# Antibody variants against the endonuclease RusA

Target, crossover junction endodeoxyribonuclease RusA: MQIKFFMPMIPPTVTHQEHKVMVRKGKPYFYEPAELKAARSKLLTSVGKHNPEVPLKGPIRLVTKWIWEKDGQGFEYKTTKPDTDNLIKLLKDCMTKVGFWEDDAQVASEITEKFYGDIPGIFVQVETL

Starting antibody Fv: VH: QVQLQESGPGLVKPSETLSLTCTVSGFSVSYGQSHWVRQAPGKGLEWLGVILPIESTDYNTPFTSRLTISVDTSKNQFSLKLSSVTAADTAVYYCARGADNYLGHWGQGTLVTVSS VL: EIVLTQSPDFQSVTPKEKVTITCRASQSVFESLHWYQQKPDQSPKLLIKHASTLVSGIPSRFSGSGSGTDFTLTINSLEAEDAATYYCQQRLSSPWTFGQGTKLEIK

The predicted pose of the binder on its target:
């Protein structure tokens, strides 16, 4: 079974690795920055529109292509932050919450690529093996 | 087999709230997408909105102030409430189950008439 | 909002003939365009998903093609039971939108 889609958006430039600390009334508190909360919420809503009717079963291959806009650039690899492992962890968390699978451990094959291109967004392909 | 059945009053007075329930069998409303679509007599299909498993909703722009879609997982149902109805809200109302940008399963539809 | 414009609005057809219905999107929807059949007094039924993938249980006389902005639904030997209204639908961008419909009637 295969699910493919493109989510037009500016891909996130912040990831979960950017939790911050503040001190209130003399005690430290850990919190997620507002930018990351907004990025997670936007991604969660966007990917949820593509969820399957029931969670996928068996081993899964997940292929993602993350495309940022850069003036005058043709299609080329992006070699700057954010890191691919942080991007895919955020996306898999969102896909789990909206019911693509019961457990993201089912993702046995994972290809994540970052690009500059003309139309910003995130391409996602989910394939059962 | 997946089946969807709309239920609720067929007649609603102007300014009141239209309330419908969709009962789902064959799989859980905790997965997939739960949609409402309507069709005015002699007209085409109009998407109203969706509720996702995380209970996040997305409503068509004209309905954002009047529409509420909710889910009851214990009864495997989802519901529509449309407030402040007028004659323009007279239509056949369909519940539908969606996945991946299409609507794979539809209820039979129920006519709701808004009249004094 | 992505507007879908179908052509024709109405067509009277003879059984066994080939019928072609078009759908044009106001902007590219890639392959995220789907076709539904609605028989009189019935709910819509999904025929074709992702422009060209025939849904299980739908007769092989139905086919779909296209990408981007221009899409076609084809019935390759019309049968009397195919008298219905056909809708295209997209969900690349919210809101979900449908074409205005194409009604087929048997001569």

The site on RusA spans helical residues (L44, T45, G48 to H50, K97, V98), a loop (N51 to P55) and a strand (including I3, F5, F6 and P8). Antibody residues are marked VH or VL, and numbering is sequential along each chain. All structures and binding effects here are computed, and none is an experimental measurement.

## VH G98D

Q: VH G98, in CDR-H3, has no stable contact with RusA. What does aspartate do here?

A: The mutant comes out behind the starting design in the prediction. The model cannot place it reliably; perhaps a side chain disturbs the loop's shape.

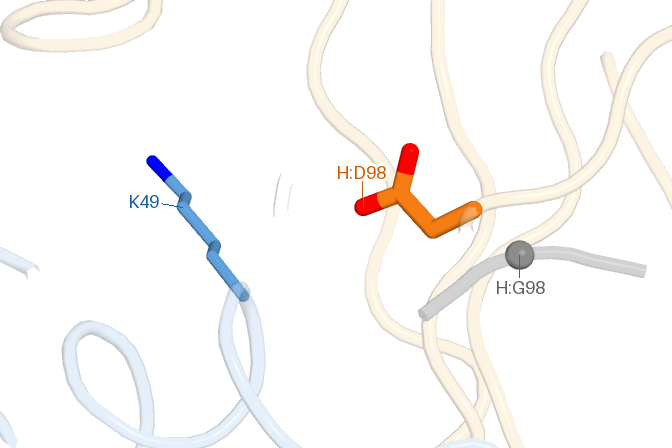
VH G98D is shown with target K49, with the old side chain gray, the new one orange and the target's residues blue. Each close-up shows one of several predicted models, with close polar atoms joined by dashes; the text counts only contacts that most of the models share.

## VH R97G

Q: VH R97, in CDR-H3, only grazes target E53. What if its side chain is removed?

A: The change is predicted to be deleterious, and no dependable binding pose emerges. Arginine may support the loop or offer favorable charge near E53.

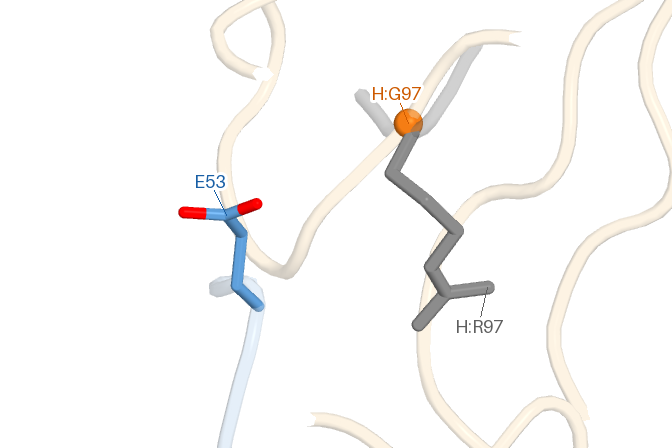
VH R97G, laid onto the earlier design's pose, is shown with target E53.

## VH S56N and VH N101D

Q: VH S56 (CDR-H2) brushes target T45, and VH N101 (CDR-H3) brushes target K49 and H50. How do asparagine and aspartate compare?

A: This mutant is less likely to bind, by the model. Its placement is uncertain, and neither change can be blamed individually.

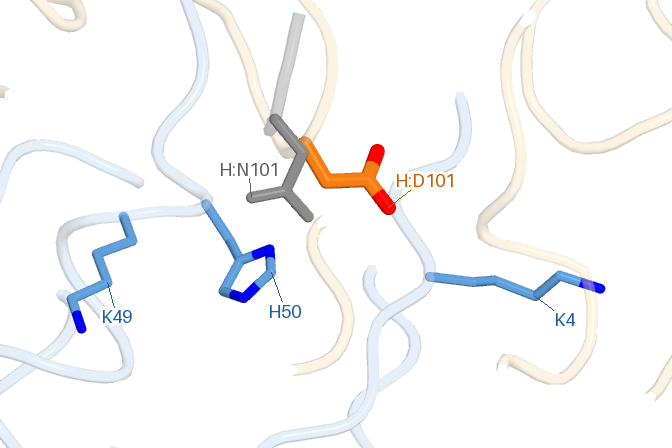
VH N101D is shown with target K4, K49 and H50.

## VH Y31V and VL R91D

Q: VH Y31 (CDR-H1) rests on target P55, while VL R91 (CDR-L3) lies against the similarly charged target K49. What follows from valine and aspartate?

A: The pair is predicted to bind more weakly, with no trustworthy pose. Aspartate should remove the charge repulsion and valine offers less packing surface, but their effects cannot be separated.

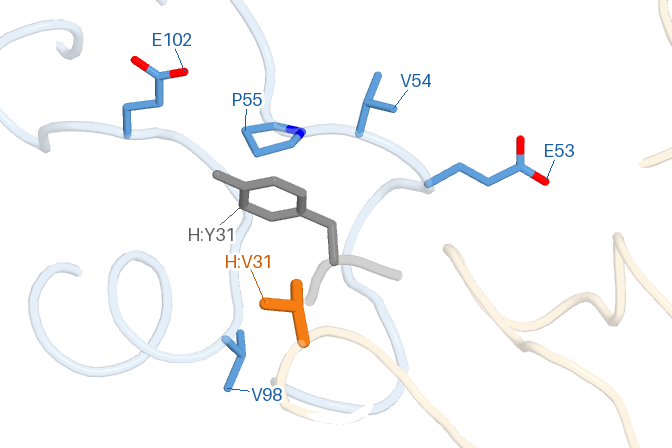
VH Y31V is shown with target E53, V54, P55, V98 and E102.

## VH R97S

Q: What happens when serine replaces VH R97, at the edge of target E53?

A: It comes out behind in the prediction, with the complex unresolved. Since glycine also falls short, arginine's length or charge probably matters more than its faint contact suggests.

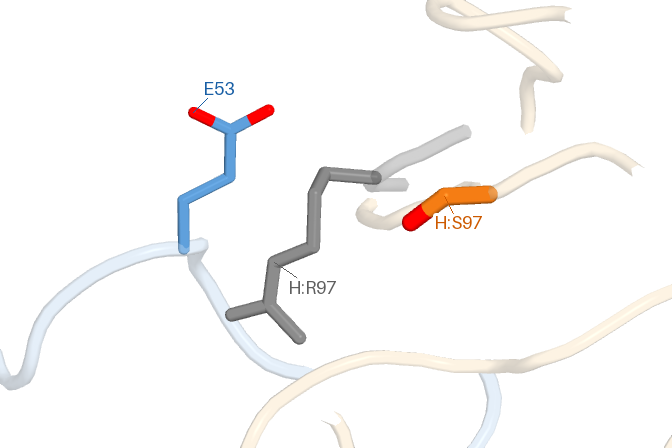
VH R97S is shown with target E53.

## VH D100Y

Q: VH D100, in CDR-H3, forms a backbone-to-backbone hydrogen bond with target N51. How does tyrosine fare?

A: Weaker binding is predicted, so the starting design remains the running best. The model settles on no clear pose; the bulky ring may hinder the close approach that backbone pairing needs.

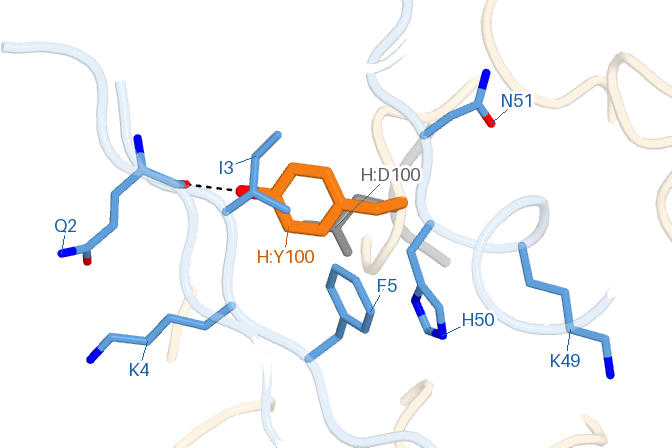
VH D100Y is shown with target Q2 to F5 and K49 to N51.

## VH N101G and VL S32Q

Q: VH N101 lightly touches target K49 and H50, and VL S32 (CDR-L1) has no lasting contact. What do glycine and glutamine do?

A: The mutant comes out far ahead in the prediction and becomes the running best. VH G101 forms a backbone-to-backbone hydrogen bond with target K49, and VL Q32 bonds to the backbone of target F6. VH V50 and VH L52 now pack against K49 while VL R91 stops doing so, and VH S56 hydrogen-bonds to target T45.

Glycine plausibly lets the loop approach more closely, while glutamine reaches farther than serine. Either or both could explain the gain.

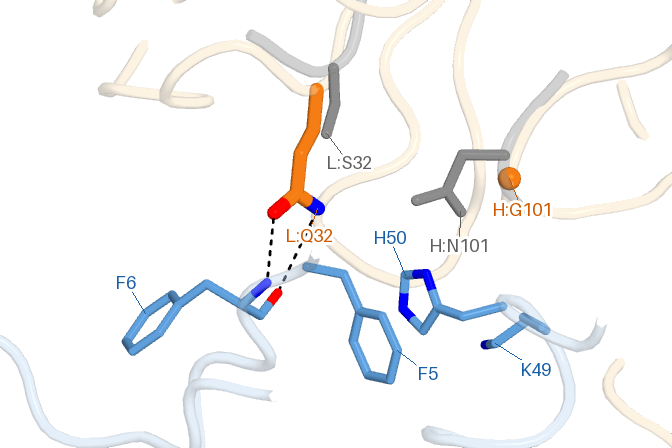
VH N101G and VL S32Q are shown with target F5, F6, K49 and H50.

## VH S56L and VL L92Y

Q: VH S56 now bonds to target T45, and VL L92 (CDR-L3) sits against target P8. What about leucine and tyrosine?

A: The pair is predicted to be neutral and is not kept. VH L56 meets target L44, VL Y92 covers target F6 and P8, and VL F30 gains target I119. The added packing may just offset the lost hydrogen bond.

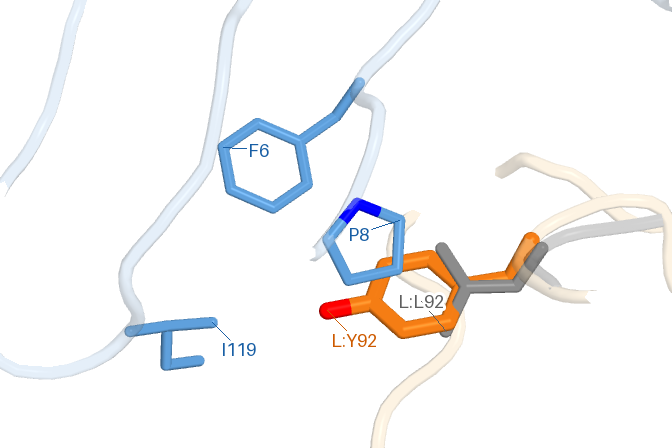
VL L92Y is shown with target F6, P8 and I119.

## VH F27M and VH Y31L

Q: In CDR-H1, VH F27 lies on target E53 and V54, and VH Y31 on target P55. What if methionine and leucine replace these rings?

A: Predicted binding is about the same, and the running best stands. VH M27 keeps E53 but not V54, VH L31 keeps P55, and VH D100 loses its contact with target I3. This loop does not appear to require aromatic partners.

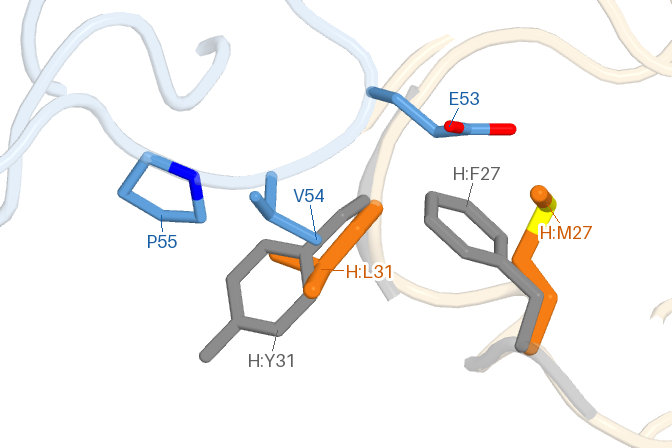
VH F27M and VH Y31L are shown with target E53, V54 and P55.

## VH L52V and VH I54V

Q: In CDR-H2, VH L52 contacts target T45, G48 and K49, and VH I54 contacts target L44 and K97. How do two valines compare?

A: They come out level in the prediction and are not carried forward. VH V52 retains only G48, while VH V54 retains both partners. The helical surface seems to tolerate smaller hydrophobic side chains.

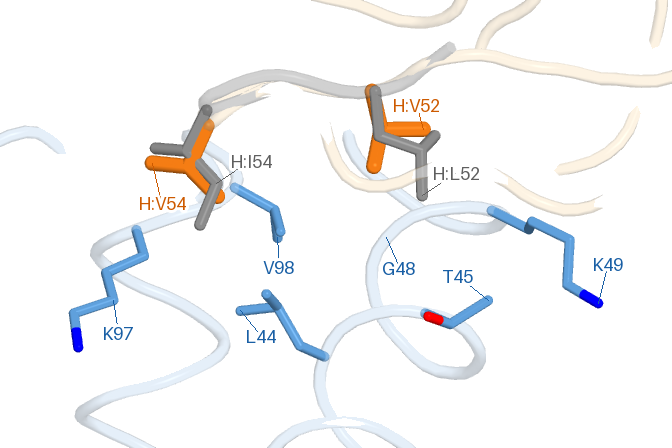
VH L52V and VH I54V are shown with target L44, T45, G48, K49, K97 and V98.

## VH Y31I and VH E55R

Q: VH Y31 leans on target P55, whereas VH E55 (CDR-H2) has no regular partner. What is the effect of isoleucine and arginine?

A: By the model, the mutant is about as likely to bind, leaving the running best unchanged. VH I31 shifts to target V54, and VH Q33 gains a hydrogen bond to the backbone of target G48. VH R55 also lacks a partner, which may be why reversing its charge seems to matter little.

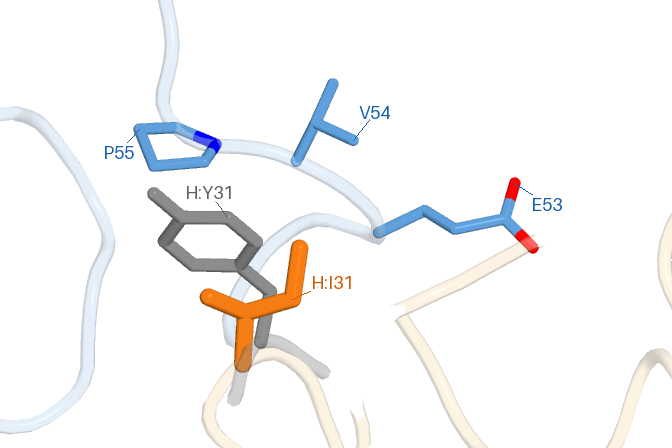
VH Y31I is shown with target E53, V54 and P55.

## VH F27M and VH S56V

Q: VH F27 touches target E53 and V54, and VH S56 hydrogen-bonds to target T45. How do methionine and valine fare together?

A: This mutant is predicted to bind more tightly and becomes the running best. VH M27 touches only E53. VH V56 packs against target L44 and T45, while VH I54 gives up L44. Compact, hydrophobic valine may suit this patch of helix, although neither change is tested alone.

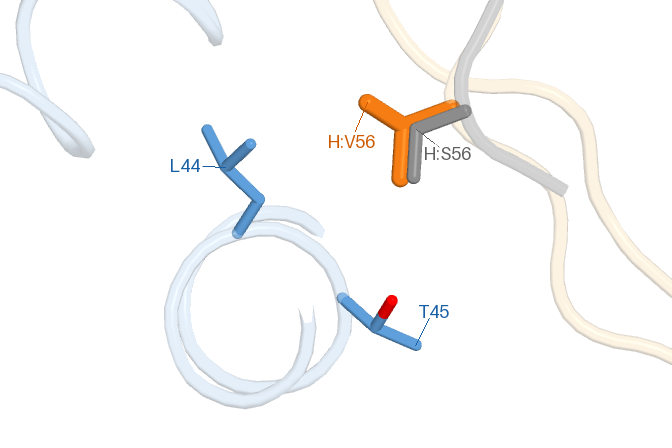
VH S56V is shown with target L44 and T45.

## VH I54L and VH G101R

Q: VH I54 rests against target K97, and VH G101 pairs with the backbone of target K49. What do leucine and arginine do?

A: The mutant falls far behind in the prediction, with no reliable pose. Arginine may obstruct the backbone pairing and add positive charge near K49, but VH I54L could also contribute.

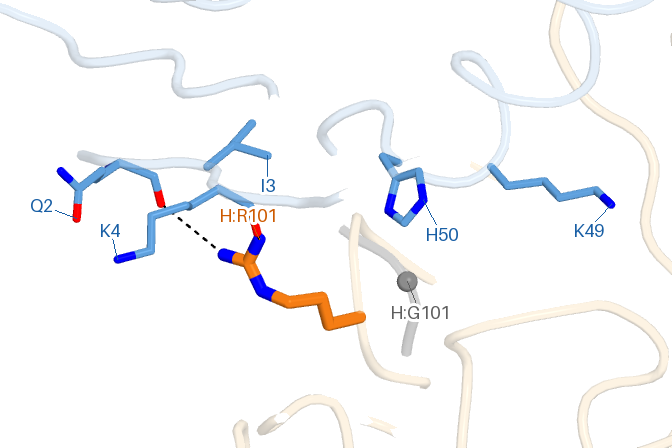
VH G101R is shown with target Q2, I3, K4, K49 and H50.

## VL L92P

Q: VL L92 sits on target P8. What happens with proline?

A: The change is predicted to be strongly deleterious. The P8 contact persists and VL S94 gains a hydrogen bond to target K49, so the contacts do not explain the loss. Proline may strain the CDR-L3 backbone.

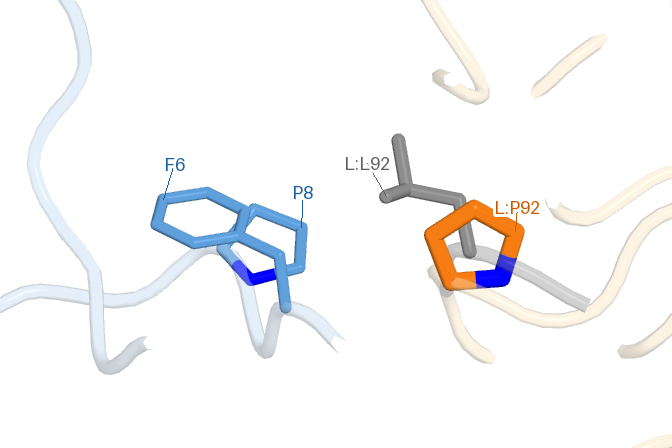
VL L92P is shown with target F6 and P8.

## VL R91D

Q: In the running best, VL R91 hydrogen-bonds to the backbone of target K4 and to target H50, which it also packs against. How does aspartate compare?

A: It comes out ahead in the prediction and is kept. VL D91 loses both hydrogen bonds but stays against H50, and VL L92 gains target F6. Negative charge probably suits the neighborhood of target K4 and K49. The earlier loss with this change may reflect its partner, VH Y31V, or the different background.

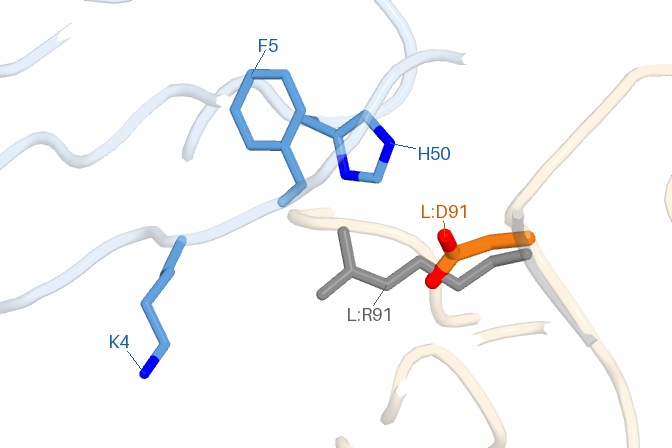
VL R91D is shown with target K4, F5 and H50.

## The overall best design

The best design carries VH F27M, VH S56V, VH N101G, VL S32Q and VL R91D. It is predicted to bind far more tightly than the start, with a confidently modelled interface.

Its sequence: VH: QVQLQESGPGLVKPSETLSLTCTVSGMSVSYGQSHWVRQAPGKGLEWLGVILPIEVTDYNTPFTSRLTISVDTSKNQFSLKLSSVTAADTAVYYCARGADGYLGHWGQGTLVTVSS VL: EIVLTQSPDFQSVTPKEKVTITCRASQSVFEQLHWYQQKPDQSPKLLIKHASTLVSGIPSRFSGSGSGTDFTLTINSLEAEDAATYYCQQDLSSPWTFGQGTKLEIK

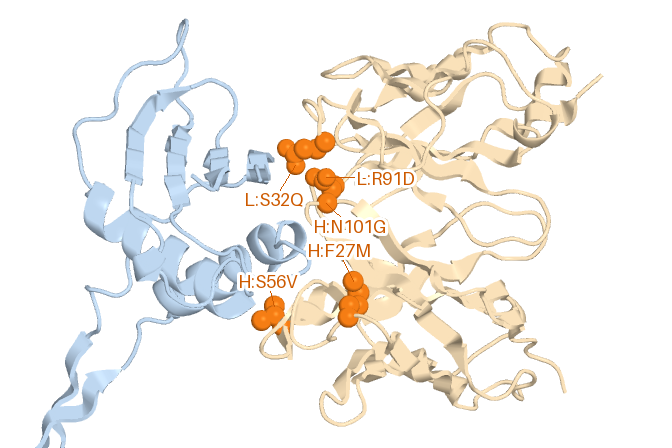
The whole final complex is shown with the target pale blue, the binder pale orange and side chains that differ from the start as orange spheres.

## What RusA wants from a binder

The predictions favor an interface centered on target K49 to E53. VH D100 and VH G101 pair with the backbone of target N51 and K49, respectively, and VH Q33 hydrogen-bonds to both residues. VH V50, VH L52 and VL W96 pack around K49, and VH D58 forms a salt bridge with it.

They favor glycine at VH 101 together with glutamine at VL 32, which reaches the target's strand, and aspartate over arginine at VL 91 in that setting. Valine at VH 56, introduced alongside VH M27, covers target L44 and T45. VH 27, 31, 52 and 54 tolerate some other hydrophobic side chains in the pairs tested.

They disfavor shrinking VH R97, aspartate at VH 98, tyrosine at VH 100 and proline at VL 92. Charged side chains at VH 101 also look unfavorable, though that evidence comes only from paired changes.